# Residue swaps between a minibinder and an addiction module killer protein

The target is an addiction module killer protein from Halobacteriovoraceae.

Target sequence: MKIIKSSKFHKWYKKIDLTQKIQADVRITRILVDSHFGVFKKIDDIYELKFKTGLRVYYSFDGLQLILLLNGGRKNTKRDQNNDIEQAKVIYEEYLNGKSI

Starting binder sequence: SKKDKIMAIGLMLTFLEVESKKDMKKLIRMIVKTVKKDPKLEKTFKRVLGEHGVEFSEKSMKKTPPKKLRKAFNVLIEELLAEN

The predicted pose of the binder on its target:
């Protein structure tokens, strides 16, 4: 199992604090070990991780071997969440079309 | 337990990404504390760290060059995930 992180995810990850980094990585590890345990939502072909702290992480799969970390955000307004979701979809489609993400 | 394994893997993944020595030291303390809760996990950590010339302790791991410790953590992550 391998993880691929988009440039948008990297930029977001650098901005969040250490506690939030740990929360994200532990939750991603749970997906790797237990397959989708915890609070998540499927939106078309991407998944949304929800955290009690308001953090959101968007990810998808490429077969059984790869997890794609697309971007992250916070629960703010409905418009902000829709923008994060649409960005995640664009990043995923770029990946599927053979583009670097 | 499975929870302890998941926490240890997550903490090591974070360690691979952080650049601050202060954050690295805090993560090492958390990793050691988590691993000591589970004798099976501790045995695996001692073996893999030992293969990389690192003693399993806060003192030894904090003195280990980060590049060397990251190398050992990558092996640990792979082994622990494969146990599923």
């Amino acid at each position: 199992m391998k993880i691929i992180k988009s440039s948008k995810f990297h930029k977001w990850y650098k901005k969040i604090d250490l506690t939030q980094k740990i929360q994200a990585d532990v939750r991603i590890t749970r997906i790797l070990v237990d397959s989708h345990f915890g609070v998540f939502k499927k939106i078309d072909d991407i998944y949304e991780l929800k955290f009690k702290t308001g953090l959101r992480v968007y990810y998808s799969f490429d077969g059984l071997q790869l997890i794609l970390l697309l971007n992250g955000g916070r629960k703010n307004t409905k418009r902000d969440q829709n923008n994060d979701i649409e960005q995640a979809k664009v990043i995923y489609e770029e990946y599927l079309n053979g583009k670097s993400i | 337990s499975k929870k302890d394994k998941i926490m240890a893997i997550g903490l090591m993944l974070t360690f691979l990404e952080v650049e601050s020595k202060k954050d690295m030291k805090k993560l090492i303390r958390m990793i050691v504390k988590t691993v000591k809760k589970d004798p099976k996990l501790e045995k695996t950590f001692k073996r893999v760290l030992g293969e990389h010339g690192v003693e399993f302790s806060e003192k030894s791991m904090k003195k280990t060059p980060p590049k060397k410790l990251r190398k050992a953590f990558n092996v640990l992550i792979e082994e622990l995930l494969a146990e599923n």

All structures and binding outcomes below are computational predictions; none was measured in an assay.

## Helices 1 and 2 against the target's Y13 to T29

The first candidate is built on the starting design, which serves as the first incumbent, the best design so far. Logged E17→G with L27→I. Affinity for the target: predicted to be maintained, so the incumbent stays. In the incumbent, E17 on binder helix 1 forms a salt bridge with target K5 and rests against Y13, while L27 on helix 2 covers L18 and I22. G17 keeps only a faint touch on Y13, and I27 reaches L18 alone. Binder V18 newly meets K21, which may offset part of the loss.

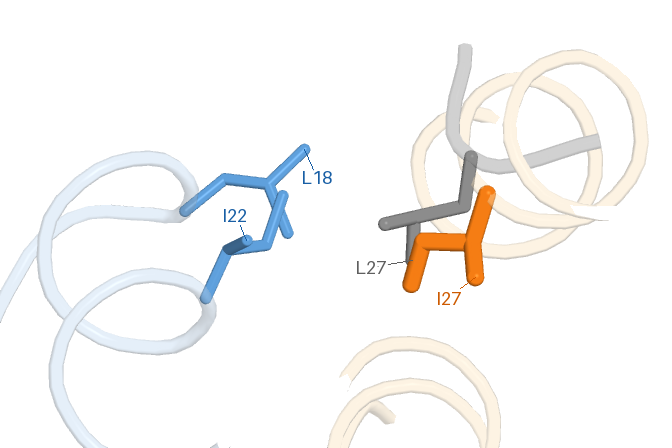
The L27→I swap beside target residues L18 and I22, with the old side chain in gray, the new one in orange and the target in blue. In every panel, a dashed line is a polar contact in that particular model; the text goes by what most predictions agree on, which may be fewer bonds.

The next candidate changes the middle of helix 1. With G10→L, the binder may well bind the target far less avidly, and the incumbent is kept. G10 sits close to target D25, V26 and T29 with almost no contact of its own. The model finds no pose for L10 that can be trusted, so its contacts cannot be read. A likely reason is size: a long side chain has to fit where there was none.

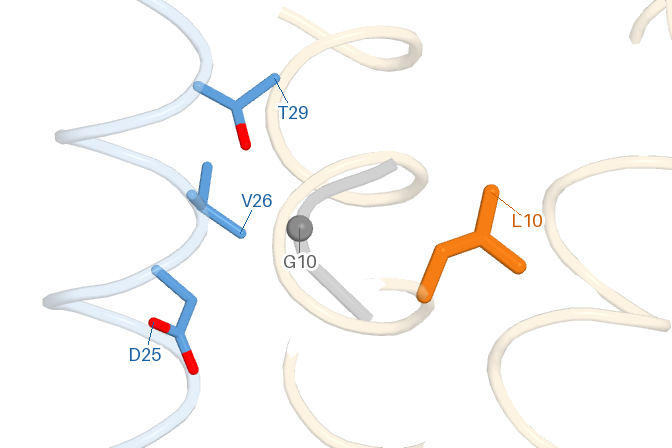
The G10→L swap near target D25, V26 and T29, with the variant laid onto the earlier design's pose.

## The V33 and D34 edge

With N84→Q, the binder is predicted to hold the target just as firmly, and the incumbent stands. N84 lies in the loop at the binder's C-terminal end, against target V33. Q84, one carbon longer and still polar and uncharged, settles on nothing in the target. Losing the contact at so little cost suggests that it contributes little.

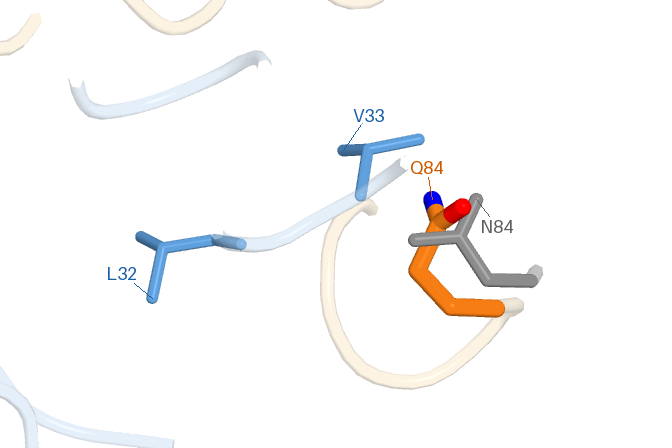
The N84→Q swap near target L32 and V33.

At the other end of the chain, the K2→P variant of the binder is predicted to engage the target about as strongly as the incumbent does, and it is not carried forward. K2, near the start of helix 1, lies along V33 and pairs its positive charge with the negative D34. P2 has no charge to offer and keeps neither contact. The lost contacts do not explain why the prediction holds level.

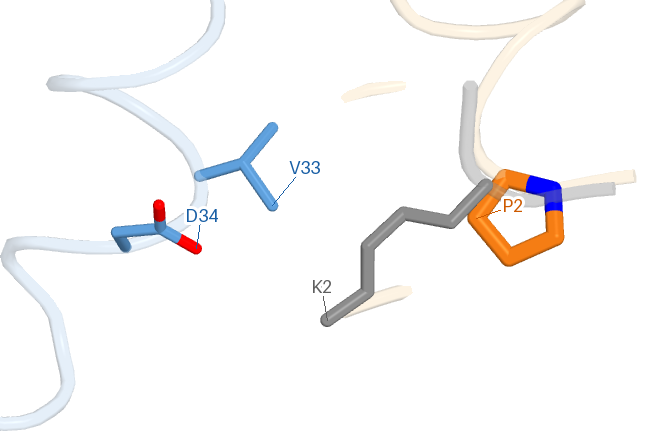
The K2→P swap near target V33 and D34.

## Helix 1, from D25 back to K5

Should G10→V be adopted, the target will be held about equally tightly, on this prediction; the incumbent remains. V10 makes real contact with D25, V26 and T29, where G10 only grazes them. Binder V18 also reaches K21, and E19 forms a salt bridge with K14. Against that, K2 lets go of V33, and I6 loses both T29 and V33. The gains and losses plausibly cancel.

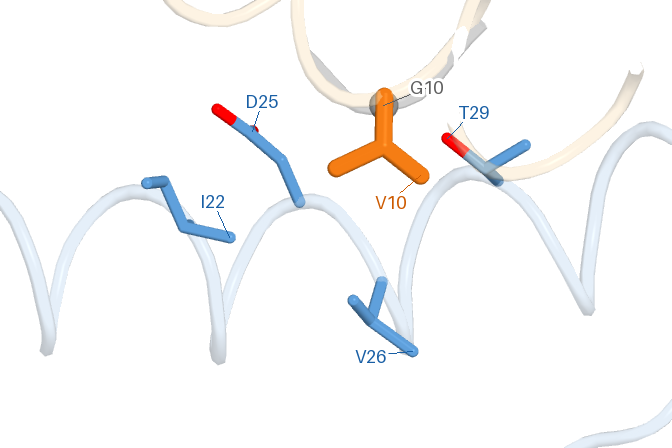
The G10→V swap beside target I22, D25, V26 and T29.

The next candidate joins E17→R with K26→R. On this prediction, the pair would make binding no different, and the incumbent is retained. R17 reverses the charge at its position: it now sits near K5, a like charge, but it forms a salt bridge with D25 and still lies against Y13. On helix 2, R26 covers L18 just as K26 does. Elsewhere, binder L81 loses L32. The new attraction to D25 may be balanced by repulsion from K5.

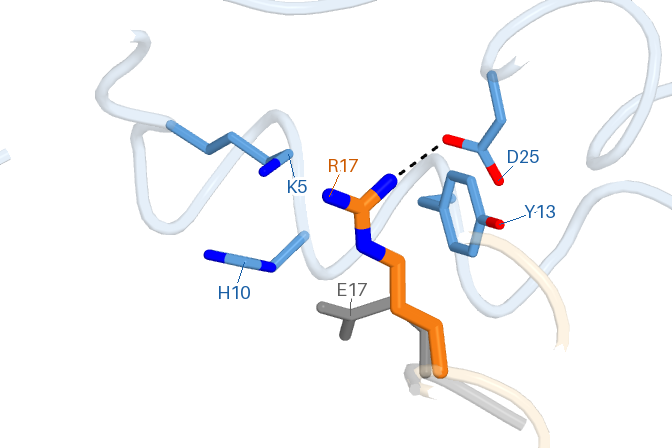
The E17→R swap near target K5, H10, Y13 and D25.

## From the T29 to V33 surface to L18 and I22

Logged I6→D with N84→F. Affinity for the target: predicted to be worsened, and the incumbent stays. I6, on helix 1, is an oily side chain set against T29, R30 and V33; D6 keeps only T29. F84 still meets V33, as N84 does, but K2 loses its hold there. Putting a charge in place of an oily side chain is a plausible cause, though the two swaps are not separated here.

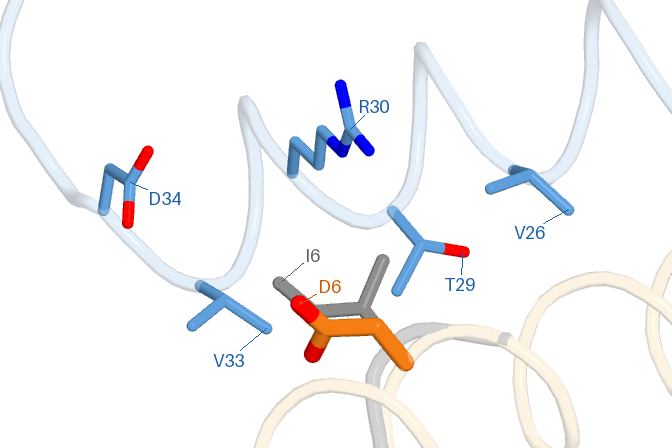
The I6→D swap beside target V26, T29, R30, V33 and D34.

On helix 2, with L27→E, the binder may well bind the target far less avidly, so the incumbent is kept. L27 rests on the oily pair L18 and I22. The E27 variant has no pose the model can vouch for, so its contacts are unknown. The likely problem is a negative charge placed against a greasy patch that offers it no partner.

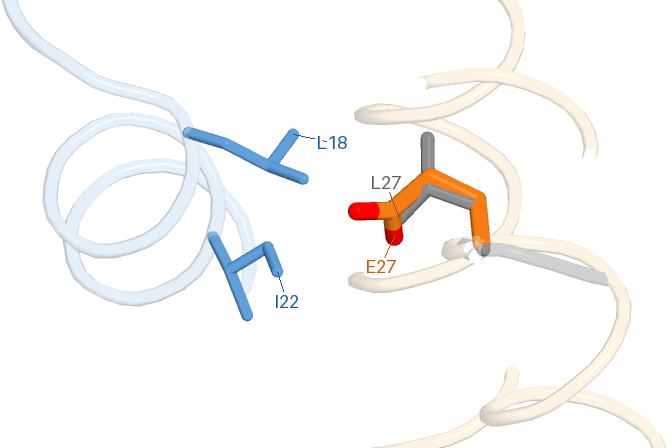
The L27→E swap near target L18 and I22, with the variant laid onto the earlier design's pose.

With G10→I and L81→Q together, the binder is predicted to hold the target less firmly, and the incumbent stands. I10 gains contact with D25, V26 and T29, and V18 meets K21. But Q81, on helix 5, gives up the contact that L81 has with L32. K2 loses both V33 and D34, and I6 loses T29. The new contacts in mid-helix evidently do not make up for these losses, and neither swap can be blamed alone.

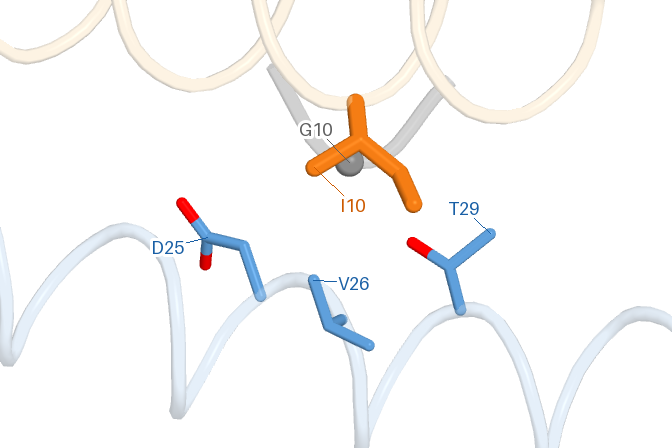
The G10→I swap beside target D25, V26 and T29.

The variant of the binder with L27→I and N84→F is predicted to engage the target less strongly than the incumbent does, and it is dropped. I27 keeps L18 but loses I22, as it does beside E17→G, where the prediction holds level. F84 keeps V33, while K2 loses it. Crowding by the large aromatic ring at position 84 is one possible reason, but N84→F is never tried alone.

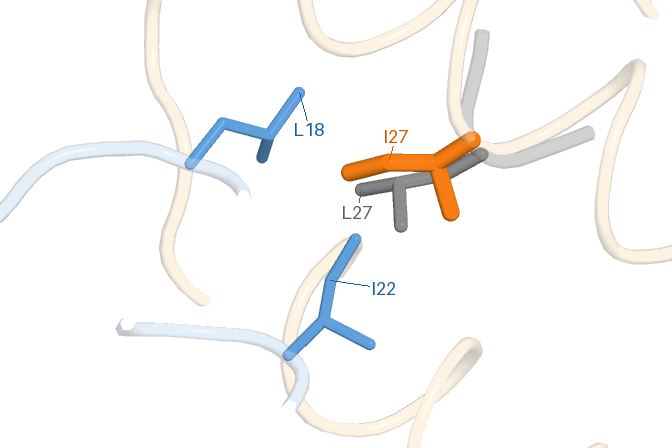
The L27→I swap beside target L18 and I22.

Should L11→I be adopted, the target will be held about equally tightly, by this prediction, and the incumbent remains. L11, on helix 1, rests against I22, and I11 only just reaches it. The two side chains are equally oily and equal in size, which may be why the thinner contact costs so little.

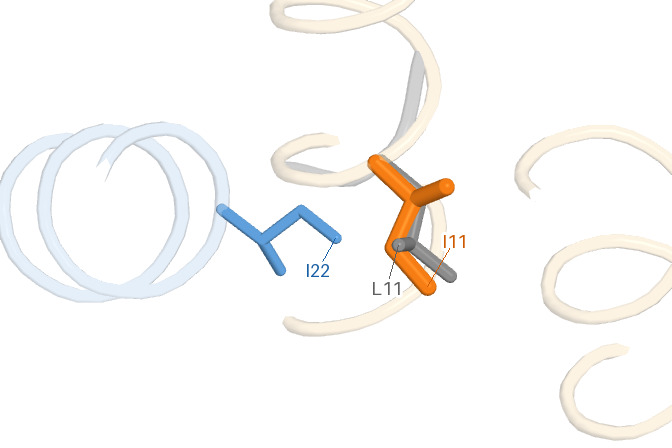
The L11→I swap beside target I22.

## D34, and the run of helix 1 along D25

On this prediction, K2→R would make binding stronger, and the variant becomes the incumbent. R2 keeps the salt bridge with D34, and its side chain adds a hydrogen bond to the backbone of V33 in place of K2's looser packing there. Arginine carries the same positive charge with more hydrogen-bonding capacity, which probably helps. Since K2→P holds level, though, the position looks like a place to gain rather than one the interface depends on.

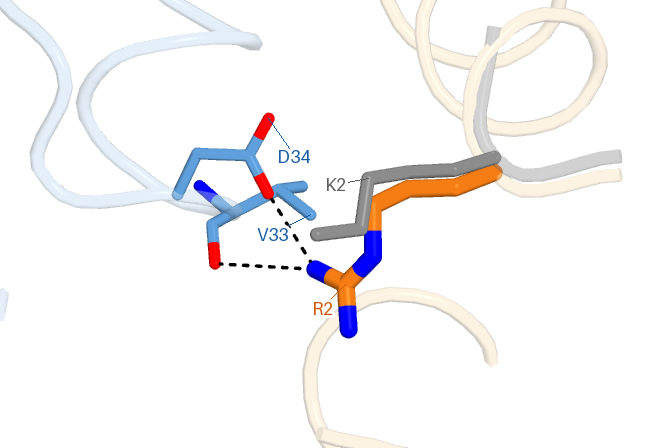
The K2→R swap near target V33 and D34.

From here on, swaps are made on the design that carries R2. Logged G10→Q. Affinity for the target: predicted to be much worsened, so the incumbent stays. As with L10, the model offers no reliable pose for Q10, and its contacts with D25, V26 and T29 cannot be described. Another long side chain in this tight spot is the likely trouble, this time a polar one.

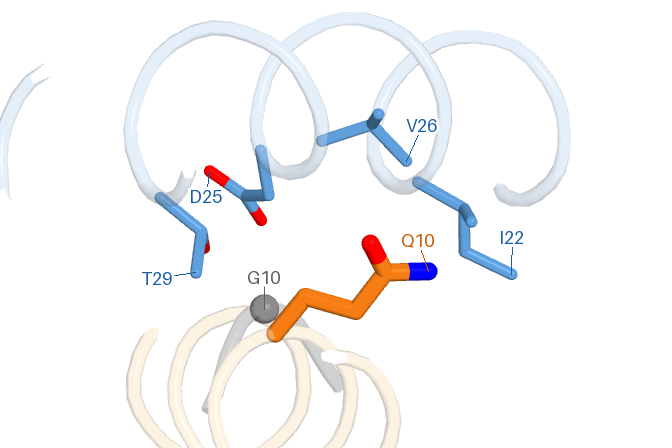
The G10→Q swap near target I22, D25, V26 and T29.

With I6→T, the binder may well bind the target less avidly, and the incumbent is kept. T6 still touches T29 and R30 but loses V33, and R2 gives up its hydrogen bond to the V33 backbone. Threonine is smaller and more polar than isoleucine, so it probably covers this surface less well. Here the swap stands alone, so the loss belongs to position 6.

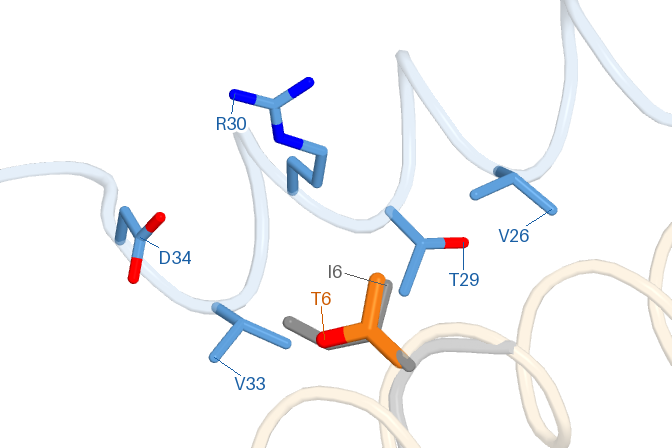
The I6→T swap beside target V26, T29, R30, V33 and D34.

With L13→S and E17→K together, the binder is predicted to hold the target more firmly, and this variant becomes the incumbent. S13 stays against D25, as L13 does. E17 touches Y13 in the previous incumbent; K17 keeps that contact and adds a salt bridge with D25, despite lying near the like-charged K5. R2 also packs against D34. Opposite charge facing D25 may help, but the two swaps are not separated, and E17→R makes the same bridge without a predicted gain.

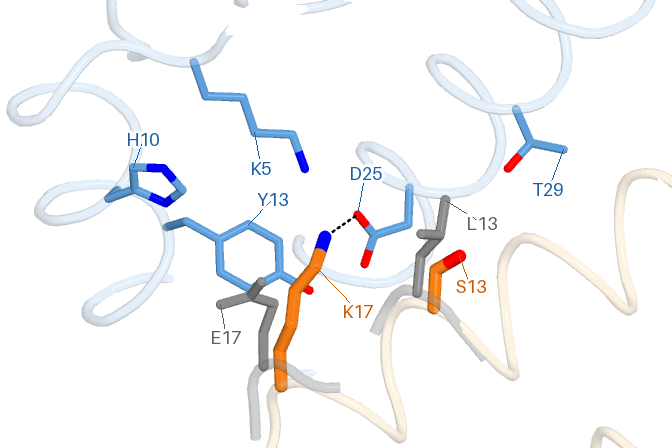
The E17→K and L13→S swaps near target K5, H10, Y13, D25 and T29.

The T14→D variant of the binder is predicted to engage the target far less strongly than the incumbent does, and it is not carried forward. T14, on helix 1, rests on I22 and hydrogen-bonds to D25 through both its side chain and its backbone. No dependable pose emerges for D14. The probable cause is repulsion between two negative charges, D14 and D25.

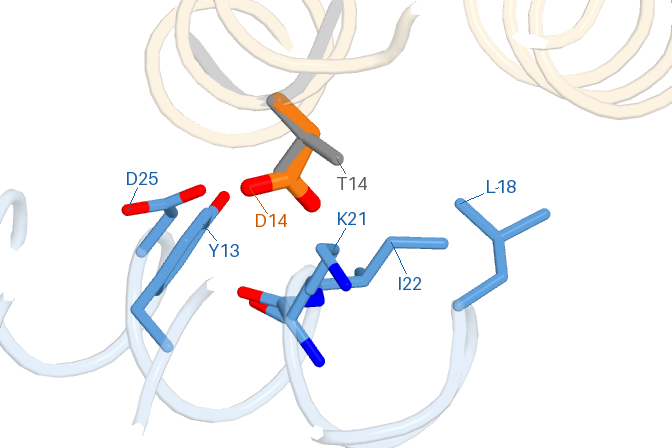
The T14→D swap near target Y13, L18, K21, I22 and D25, with the variant laid onto the earlier design's pose.

## The final design

The best design overall carries K2→R, L13→S and E17→K, and is predicted to bind better than the start. The model is confident of its interface.

Final binder sequence: SRKDKIMAIGLMSTFLKVESKKDMKKLIRMIVKTVKKDPKLEKTFKRVLGEHGVEFSEKSMKKTPPKKLRKAFNVLIEELLAEN

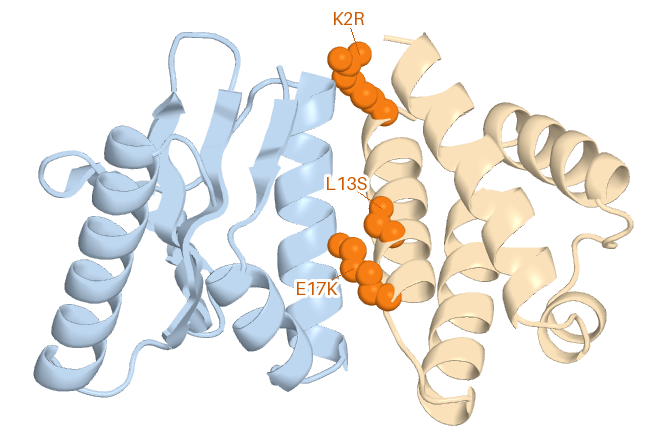
The whole final complex, with the target in pale blue, the binder in pale orange and the side chains that differ from the start as orange spheres.

## What this target wants from a binder

The predictions favor a helix 1 that is oily where it meets the target's oily surface and positive where it meets the target's acids. Position 6 needs a full-sized oily side chain against T29, R30 and V33: threonine alone weakens the predicted binding, and aspartate does so in company. Position 27 likewise wants an oily residue over L18 and I22. Leucine is the safe choice, isoleucine gives mixed results in combination, and glutamate is strongly disfavored. Position 11 accepts leucine or isoleucine against I22.

At position 2, arginine is the preferred partner for D34 and the V33 backbone. Position 14 should keep its threonine, since an acid beside D25 is predicted to be very costly. Lysine at 17 can pair with D25 and looks favorable together with serine at 13, though their shares are unknown.

Position 10 is best left as glycine. Valine is tolerated, leucine and glutamine are strongly disfavored, and isoleucine falls short only in a pair. Position 84 accepts glutamine, while phenylalanine there appears only in weaker pairs and remains a suspicion. The main things to avoid are long side chains at position 10, charge against the L18 and I22 patch, and negative charge facing D25.